# Designing a minibinder against a DUF4325 protein

The target is a DUF4325 domain-containing protein from Bacteroidaceae, and the binder is a 65-residue minibinder with three helices.

Target sequence: MNEMIKLYDLFGTEIRSRSNADVLREKILDCNISIIDLSQITFISRSFADELCNLSESENIKIYNAKGIVKNMLSIVSESRKNKRIRKTDNAEMKEFSDFKSLSNFLSTIS

Starting binder: DNFFDPFFEELDKLPPDDYDFFLKMLKAMLIHLLENPYSEEEIERFERKALEKYNKMMRKIKAAQ

Co-folded model of the target and the binder:
């Protein structure tokens, strides 16, 4: 049985704290949820994104409808979990910028 | 209520070894800014904060070397 939960209904548009993951985990277990719907969510914290990844792995749950910056947050967190954090040992060539246009050009070069 | 403030708060707390996460999130925030109809004042505020937080991260990295 593929039961779905829409996080907007539980938390509104922004989900900031790891404790909300505890609320979500309880609902998943009580209702045998297999699908989490992120429609209408405009912000998730890094810690909540990490807990979503934990839940997806441990409970075999599908995460649907993440969009825009929320989708990007989830992708970035998921990728860093797989690759383990690698500490940069040489950032001496990195420079401050005096204006946003220079920063924006730099950001456009990042994959 | 500024959409970007919670994201800037997250970035501001990051240690220097989270630099890769920092850059990817800042880029994602900029893409969102460009895809949505923000006012001139909101754009200017974003640009100022982004530059400030980026340069602060560079200083954290340099101090950790």
């Amino acid at each position: 049985m593929n039961e779905m939960i829409k996080l907007y209904d539980l938390f509104g548009t922004e989900i900031r704290s790891r404790s909300n993951a505890d609320v979500l985990r309880e609902k998943i277990l009580d209702c045998n949820i297999s699908i989490i719907d992120l429609s209408q969510i405009t912000f998730i914290s890094r810690s909540f994104a990490d807990e979503l990844c934990n839940l997806s792995e441990s409970e075999n749950i599908k995460i649907y409808n993440a969009k825009g910056i929320v989708k990007n947050m989830l992708s970035i967190v998921s990728e860093s979990r797989k690759n383990k954090r690698i500490r940069k040992t040489d950032n001496a060539e990195m420079k401050e910028f005096s204006d946003f246009k220079s920063l924006s050009n730099f950001l456009s070069t990042i994959s | 209520d500024n959409f970007f403030d919670p994201f800037f708060e997250e970035l501001d707390k990051l240690p220097p070894d989270d630099y890769d996460f920092f850059l990817k999130m800042l880029k994602a925030m900029l893409i969102h800014l460009l895809e949505n109809p923000y006012s001139e004042e909101e754009i200017e505020r974003f640009e100022r904060k982004a530059l400030e937080k980026y340069n602060k991260m560079m200083r954290k990295i340099k101090a950790a070397q």

The site has two main regions. One surrounds target Phe43, Ile69, Met73 and Ile76, with Arg16 and Arg46 at its edges. The other lies toward the target's C terminus, where a loop carrying Met94, Glu96 and Phe97 leads into a helix bearing Phe100, Leu103, Phe106 and Leu107.

All structures and outcomes here come from computational prediction, and none has been confirmed by experiment. Each mutant is made from and compared with the reference, the best design so far, which at first is the starting binder.

## 1. M25R and L51I

This mutant is expected to be a much weaker binder. In the reference, binder Met25 on helix 2 rests against target Ile69, Met73 and Ile76, while binder Leu51 on helix 3 meets target Phe97, Asp99 and Leu103. The mutant cannot be placed reliably, so its contacts are unknown. Burying arginine's charge is a plausible cost, although the branching of isoleucine could also disturb the fit.

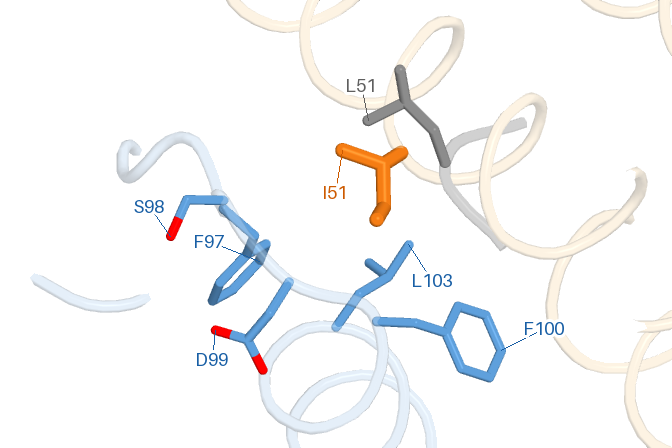
L51I is shown by target Phe97, Phe100 and Leu103, with the old side chain gray, the new one orange and target residues blue. Here and below, any dashes link polar atoms that lie close in one sampled model; some don't hold up in repeat predictions, and the text doesn't count them.

## 2. K27L and E47L

Much weaker binding is predicted for this pair. Binder Lys27 on helix 2 hydrogen-bonds to the backbone of target Leu107 and Ile110; a leucine side chain cannot, and instead touches target Ser111. Binder position 47 on helix 3 keeps its contact with target Phe100, but binder Leu30 trades target Phe100 and Ser104 for Leu107. The lost hydrogen bonds are a likely contributor.

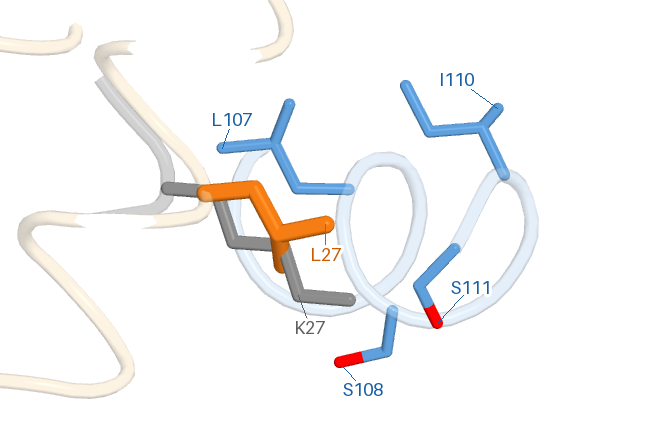
K27L is shown with target Leu107, Ile110 and Ser111.

## 3. F3Y, K24W and R59Y

Together these substitutions are expected to give a much weaker binder. Near the binder's N terminus, Tyr3 keeps target Ile69 and adds Thr42. Binder Trp24 on helix 2 lies against target Asn72 and Ile76 but gives up lysine's salt bridge to target Glu79. On helix 3, binder Tyr59 loses arginine's bridge to target Glu96 and finds no lasting partner. The added aromatic surface apparently does not repay the lost charge pairs.

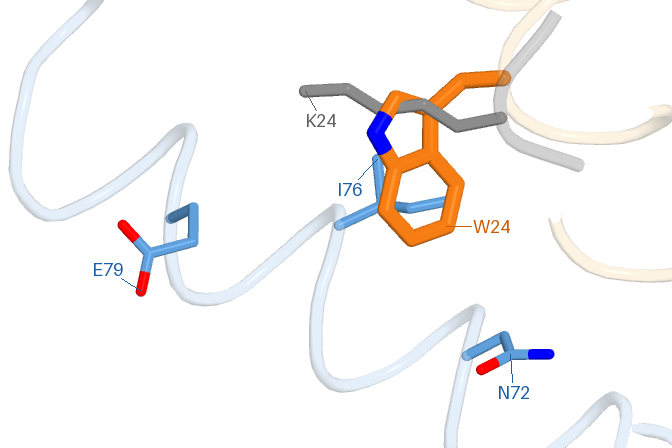
K24W appears beside target Asn72, Ile76 and Glu79.

## 4. F3W and E47S

Predicted binding is about unchanged, and the reference stays. Binder Trp3 retains target Ile69 and also reaches Phe43, while binder Ser47 touches target Phe100 as glutamate does. Both positions seem tolerant, unless opposing effects cancel.

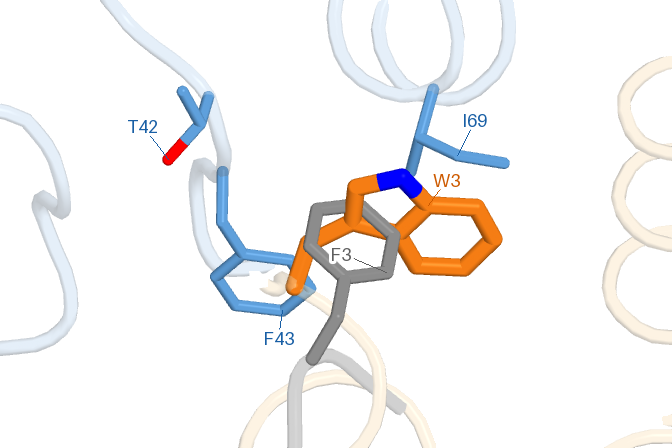
F3W is drawn with target Thr42, Phe43 and Ile69.

## 5. A28K and M29E

The mutant is expected to be a weaker binder. On helix 2, binder Lys28 keeps alanine's contact with target Asn72 and adds Ile76. Binder Glu29 stays against target Ile69 and gains a hydrogen bond to Asn72. Placing charges beside these isoleucines probably costs more in lost hydration than the new contacts return.

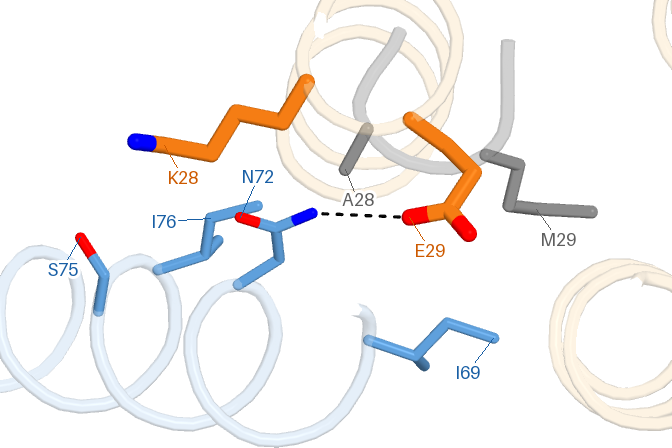
A28K and M29E are shown with target Ile69, Asn72 and Ile76.

## 6. Y19F and F21L

These two substitutions are predicted to weaken binding greatly. In the reference's helix 2, Tyr19 touches target Met94, and binder Phe21 sits among target Arg46, Met73 and Ile76. No dependable bound arrangement emerges for the mutant, so contacts cannot tell us whether the missing hydroxyl or the missing ring matters more.

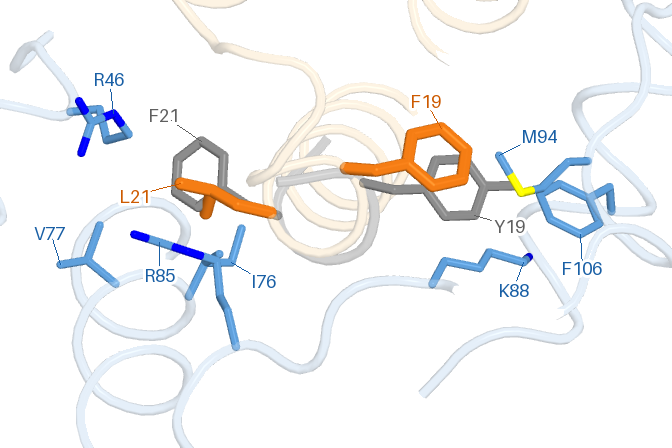
F21L and Y19F appear with target Arg46, Ile76 and Met94.

## 7. P6L, E10H and N55H

A weaker binder is expected here. On helix 1, binder Leu6 adds target Glu14 to proline's contacts with Arg16 and Phe43, while binder His10 loses glutamate's hydrogen bond to the target Arg46 backbone. On helix 3, binder His55 preserves the bond to the target Phe97 backbone but leaves Glu96. The salt bridge from binder Glu9 to target Arg16 also disappears, so lost polar anchoring may explain the decline.

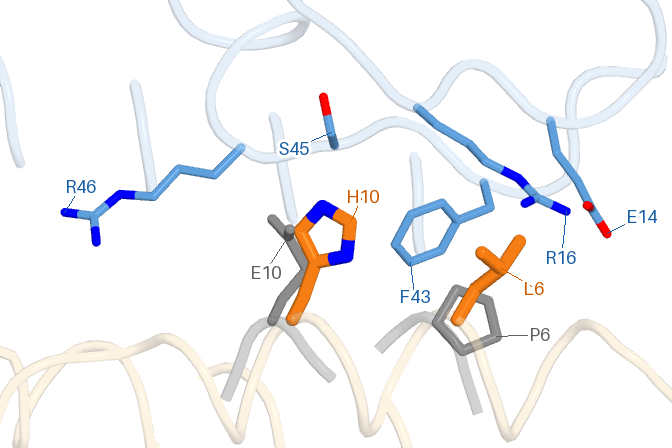
E10H and P6L are drawn with target Arg16, Phe43, Ser45 and Arg46.

## 8. D18T and A28L

This pair is expected to bind more weakly. Binder Asp18, in the loop before helix 2, forms a salt bridge with target Arg46, which threonine only grazes. Binder Leu28 extends beyond target Asn72 to Ile69 and Ile76. The lost bridge is a reasonable explanation, though crowding at position 28 is also possible.

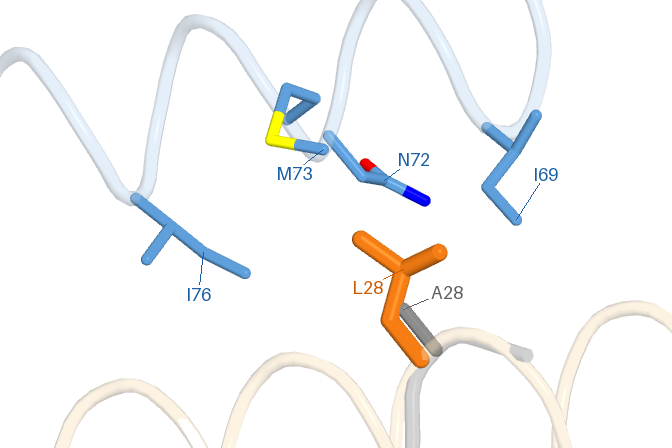
A28L is shown among target Ile69, Asn72, Met73 and Ile76.

## 9. E9Q, D17A and F21G

The prediction is a much weaker binder. Binder Gln9 loses the salt bridge to target Arg16, and binder Ala17 loses a marginal loop contact with target Arg87. Binder Gly21 leaves target Met73 and Ile76 and scarcely reaches Arg46. Glycine removes the ring's packing surface and tends to destabilize helices, making it a likely contributor.

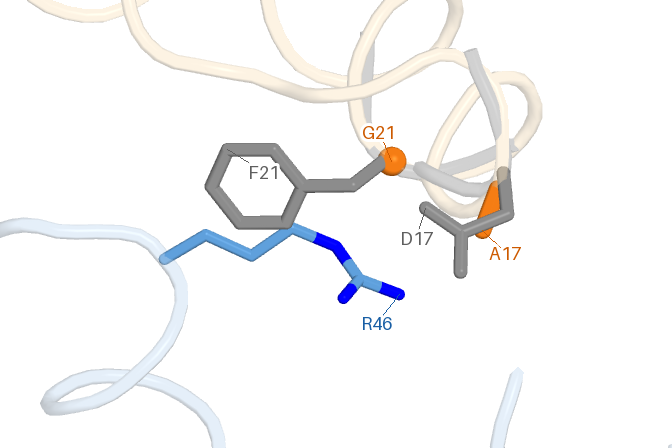
F21G and D17A are shown with target Arg46, with the old binder overlaid on the new pose.

## 10. L26W, Y54D and N55H

This combination is expected to bind far more weakly. In the reference, binder Leu26 meets target Leu107, and binder Tyr54 lies against target Phe97, Leu103 and Phe106 while bonding to the Lys95 backbone. Binder Asn55 bonds to the target Phe97 backbone. The mutant's placement is too uncertain to read, but aspartate should suit that hydrophobic patch poorly, and tryptophan may be too bulky.

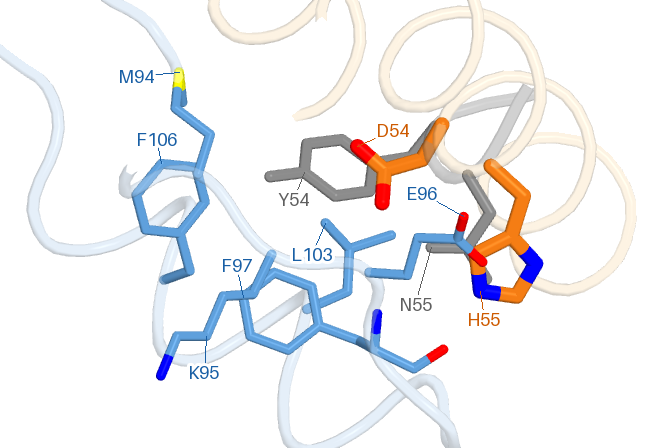
Y54D and N55H are overlaid on the earlier design's pose, beside target Lys95, Phe97, Leu103 and Phe106.

## 11. F7Y and E41K

The mutant is expected to be a stronger binder and becomes the reference, carrying both substitutions forward. Binder Tyr7 on helix 1 keeps phenylalanine's contacts with target Phe43 and Ile69 and adds a hydrogen bond to the Thr42 backbone. Binder position 41 on helix 3 has no persistent target contact before or after. The new bond is the natural explanation, although an indirect effect of Lys41 is not excluded.

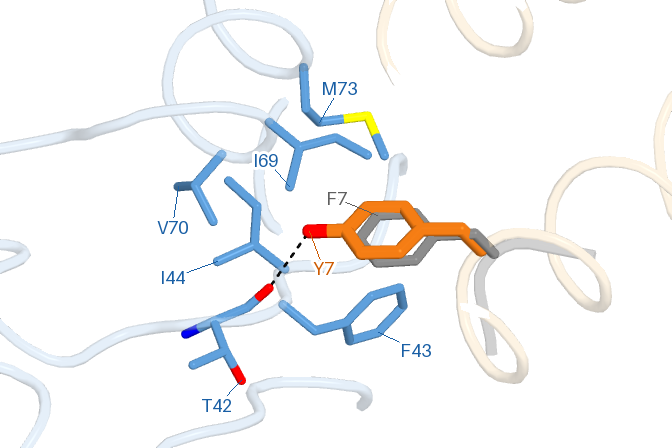
F7Y appears with target Thr42, Phe43 and Ile69.

## 12. P6Y and K62L

Binding is predicted to be weaker than in the new reference. There, binder Pro6 touches only target Phe43, whereas tyrosine also reaches target Glu14 and Arg16. Neither lysine nor leucine at binder position 62, late in helix 3, engages the target steadily. A large ring may fit poorly against this charged edge.

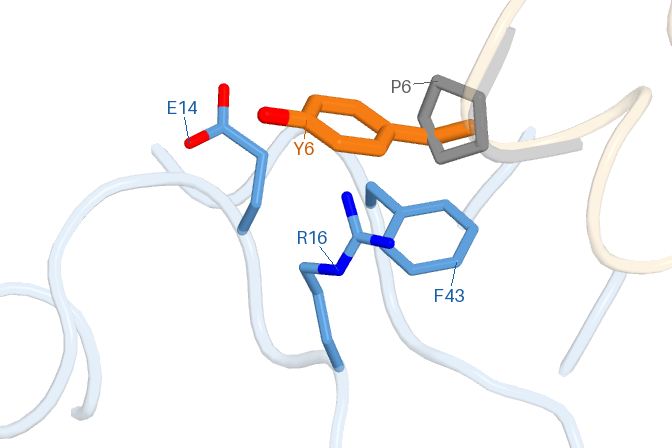
P6Y is drawn beside target Glu14, Arg16 and Phe43.

## 13. D18E and L23V

This mutant is expected to bind about as well as the reference and is not adopted. Binder Glu18 preserves the salt bridge to target Arg46, suggesting that charge matters more than length there. On helix 2, the smaller binder Val23 keeps target Ile110 but loses Phe106, with no evident net cost.

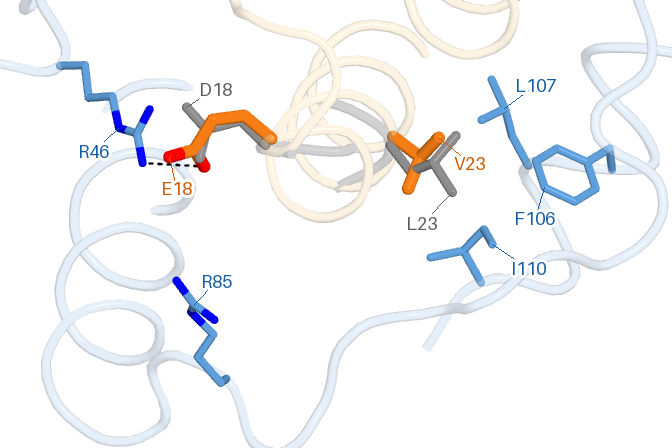
L23V and D18E are shown with target Arg46, Phe106 and Ile110.

## 14. P6W and D18E

A much weaker binder is expected. Binder Glu18 again pairs with target Arg46, and its tolerance in mutant 13 points toward the tryptophan. Binder Trp6 spreads from target Phe43 onto Glu14 and Arg16, while binder Glu9 loses its bridge to that arginine and binder Phe21 leaves target Met73. The bulky ring appears to displace useful contacts.

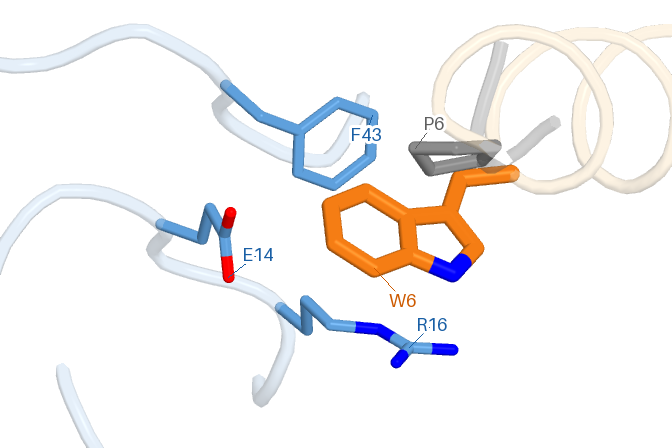
P6W is shown against target Glu14, Arg16 and Phe43.

## 15. P6R and E47Q

These substitutions are predicted to weaken binding. Binder Arg6 forms a salt bridge with target Glu14 but also approaches the positive target Arg16, and binder Tyr7 loses its bond to target Thr42. Binder Gln47 still touches target Phe100. Repulsion and the lost bond may outweigh the new bridge.

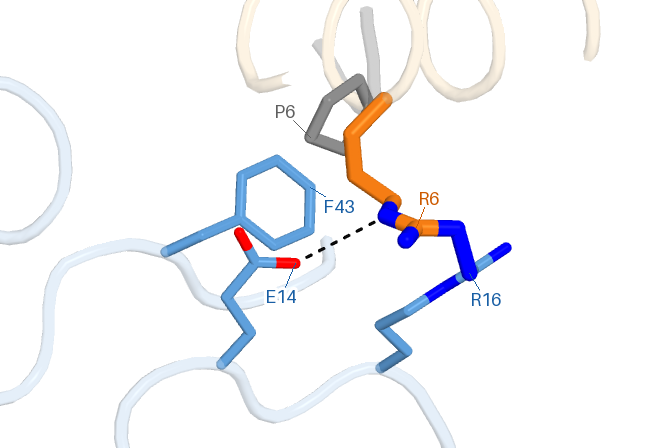
P6R appears near target Glu14, Arg16 and Phe43.

## 16. A50I and K62R

The pair is expected to give a stronger binder, and both substitutions enter the reference. Binder Ile50 on helix 3 touches target Phe100, as alanine does. Unlike lysine, binder Arg62 forms a salt bridge with target Glu96 and a hydrogen bond to the Met94 backbone. These additions plausibly explain the gain, even as binder Lys27 loses its hold on target Leu107, but neither substitution is tested alone.

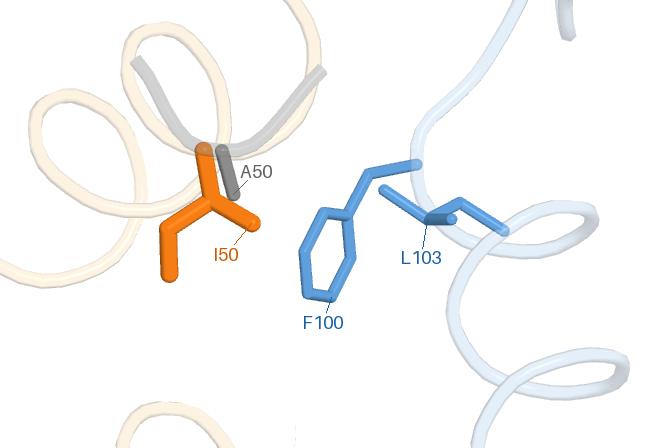
A50I is drawn with target Phe100 and Leu103.

## 17. P15E, L33F and I50A

Stronger binding is predicted, so this mutant becomes the reference, with position 50 back to alanine. Binder Phe33 on helix 2 reaches target Phe100, which leucine does not steadily do, and binder Ala50 still touches that ring. Binder loop position 15 has no stable target contact either way. Elsewhere, binder Tyr19 and Leu23 gain target Arg87, while binder Tyr54 loses its bond to target Lys95. The aromatic pairing may drive the gain, and isoleucine at 50 seems dispensable here.

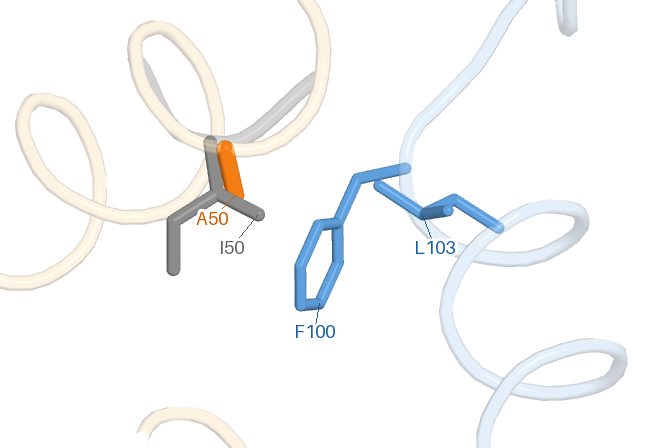
I50A is shown beside target Phe100 and Leu103.

## 18. E10Y, F21E and L23W

The mutant is expected to be a much weaker binder. Binder Tyr10 moves from target Phe43 and Ser45 to Arg46 and Met73, losing the backbone hydrogen bond. Binder Glu21 leaves target Met73, bonds to Ser80 and pairs with Arg46, whose bridge to binder Asp18 disappears. Binder Trp23 keeps target Ile110 but loses Arg87. The new salt bridge seems merely to replace an old one, at the price of hydrophobic packing.

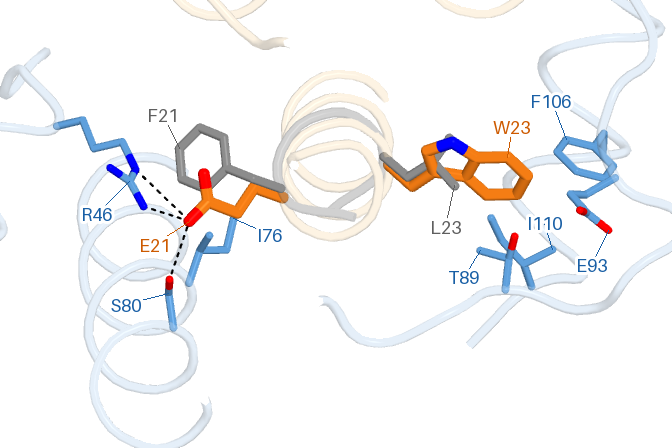
F21E and L23W appear with target Arg46, Ile76, Ser80 and Ile110.

## 19. K27Q and R62K

Predicted binding stays about level, and the reference is retained. Binder Gln27 keeps both hydrogen bonds to the backbone of target Leu107 and Ile110, without lysine's packing, suggesting that a neutral donor suffices. Binder Lys62 loses the bridge to target Glu96 and only brushes Met94. That this carries no apparent net cost cautions against crediting Arg62 alone for mutant 16.

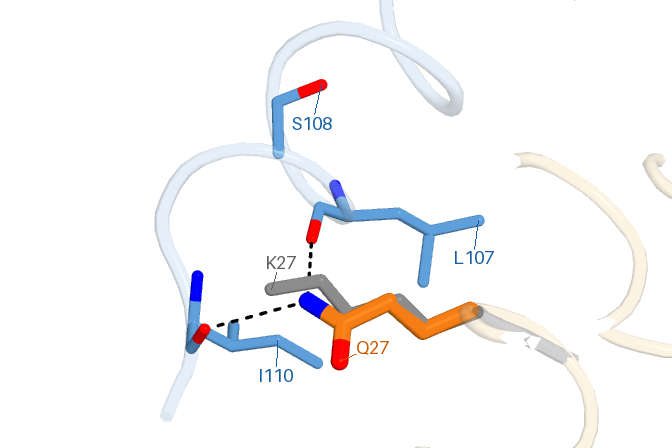
K27Q is drawn with target Leu107, Ser108 and Ile110.

## The final design

The best design is mutant 17, which is expected to be a much stronger binder than the start and has a confidently predicted interface. It carries F7Y, P15E, L33F, E41K and K62R.

Final binder: DNFFDPYFEELDKLEPDDYDFFLKMLKAMLIHFLENPYSEKEIERFERKALEKYNKMMRKIRAAQ

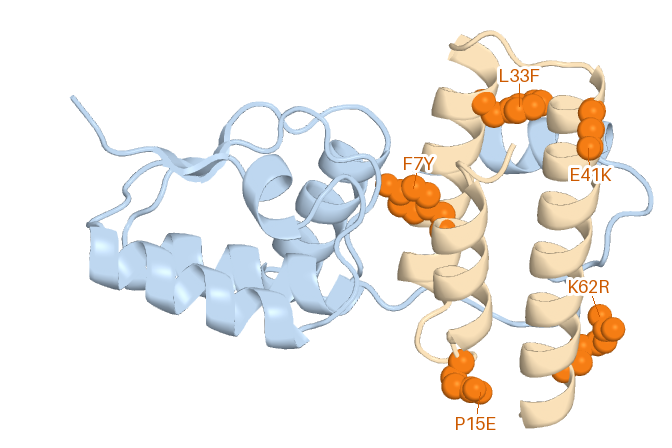
The final complex shows the target in pale blue and the binder in pale orange, with side chains that differ from the start as orange spheres.

## What this target wants from a binder

The predictions favor hydrophobic coverage of both regions, although every mutant combines substitutions, so individual roles remain inferences. Binder Tyr7, Phe21, Met25 and Met29 cover the surface formed by target Phe43, Ile69, Met73 and Ile76. Binder Leu26, Phe33, Leu51 and Tyr54 cover the stretch from target Phe97 to Leu107.

Around these patches, they favor acidic binder residues at 9 and 18 for target Arg16 and Arg46, and arginine at 59, perhaps also 62, for target Glu96. Exposed target backbone is served by binder Tyr7, Glu10 and Asn55, and by a donor such as lysine or glutamine at 27.

The predictions disfavor larger replacements for binder Pro6, loss of the rings at 21 and 54, new charges against the hydrophobic patches, and bulk gained at the expense of salt bridges. Extra contacts alone are a poor guide, since several mutants gain them and are still expected to bind more weakly.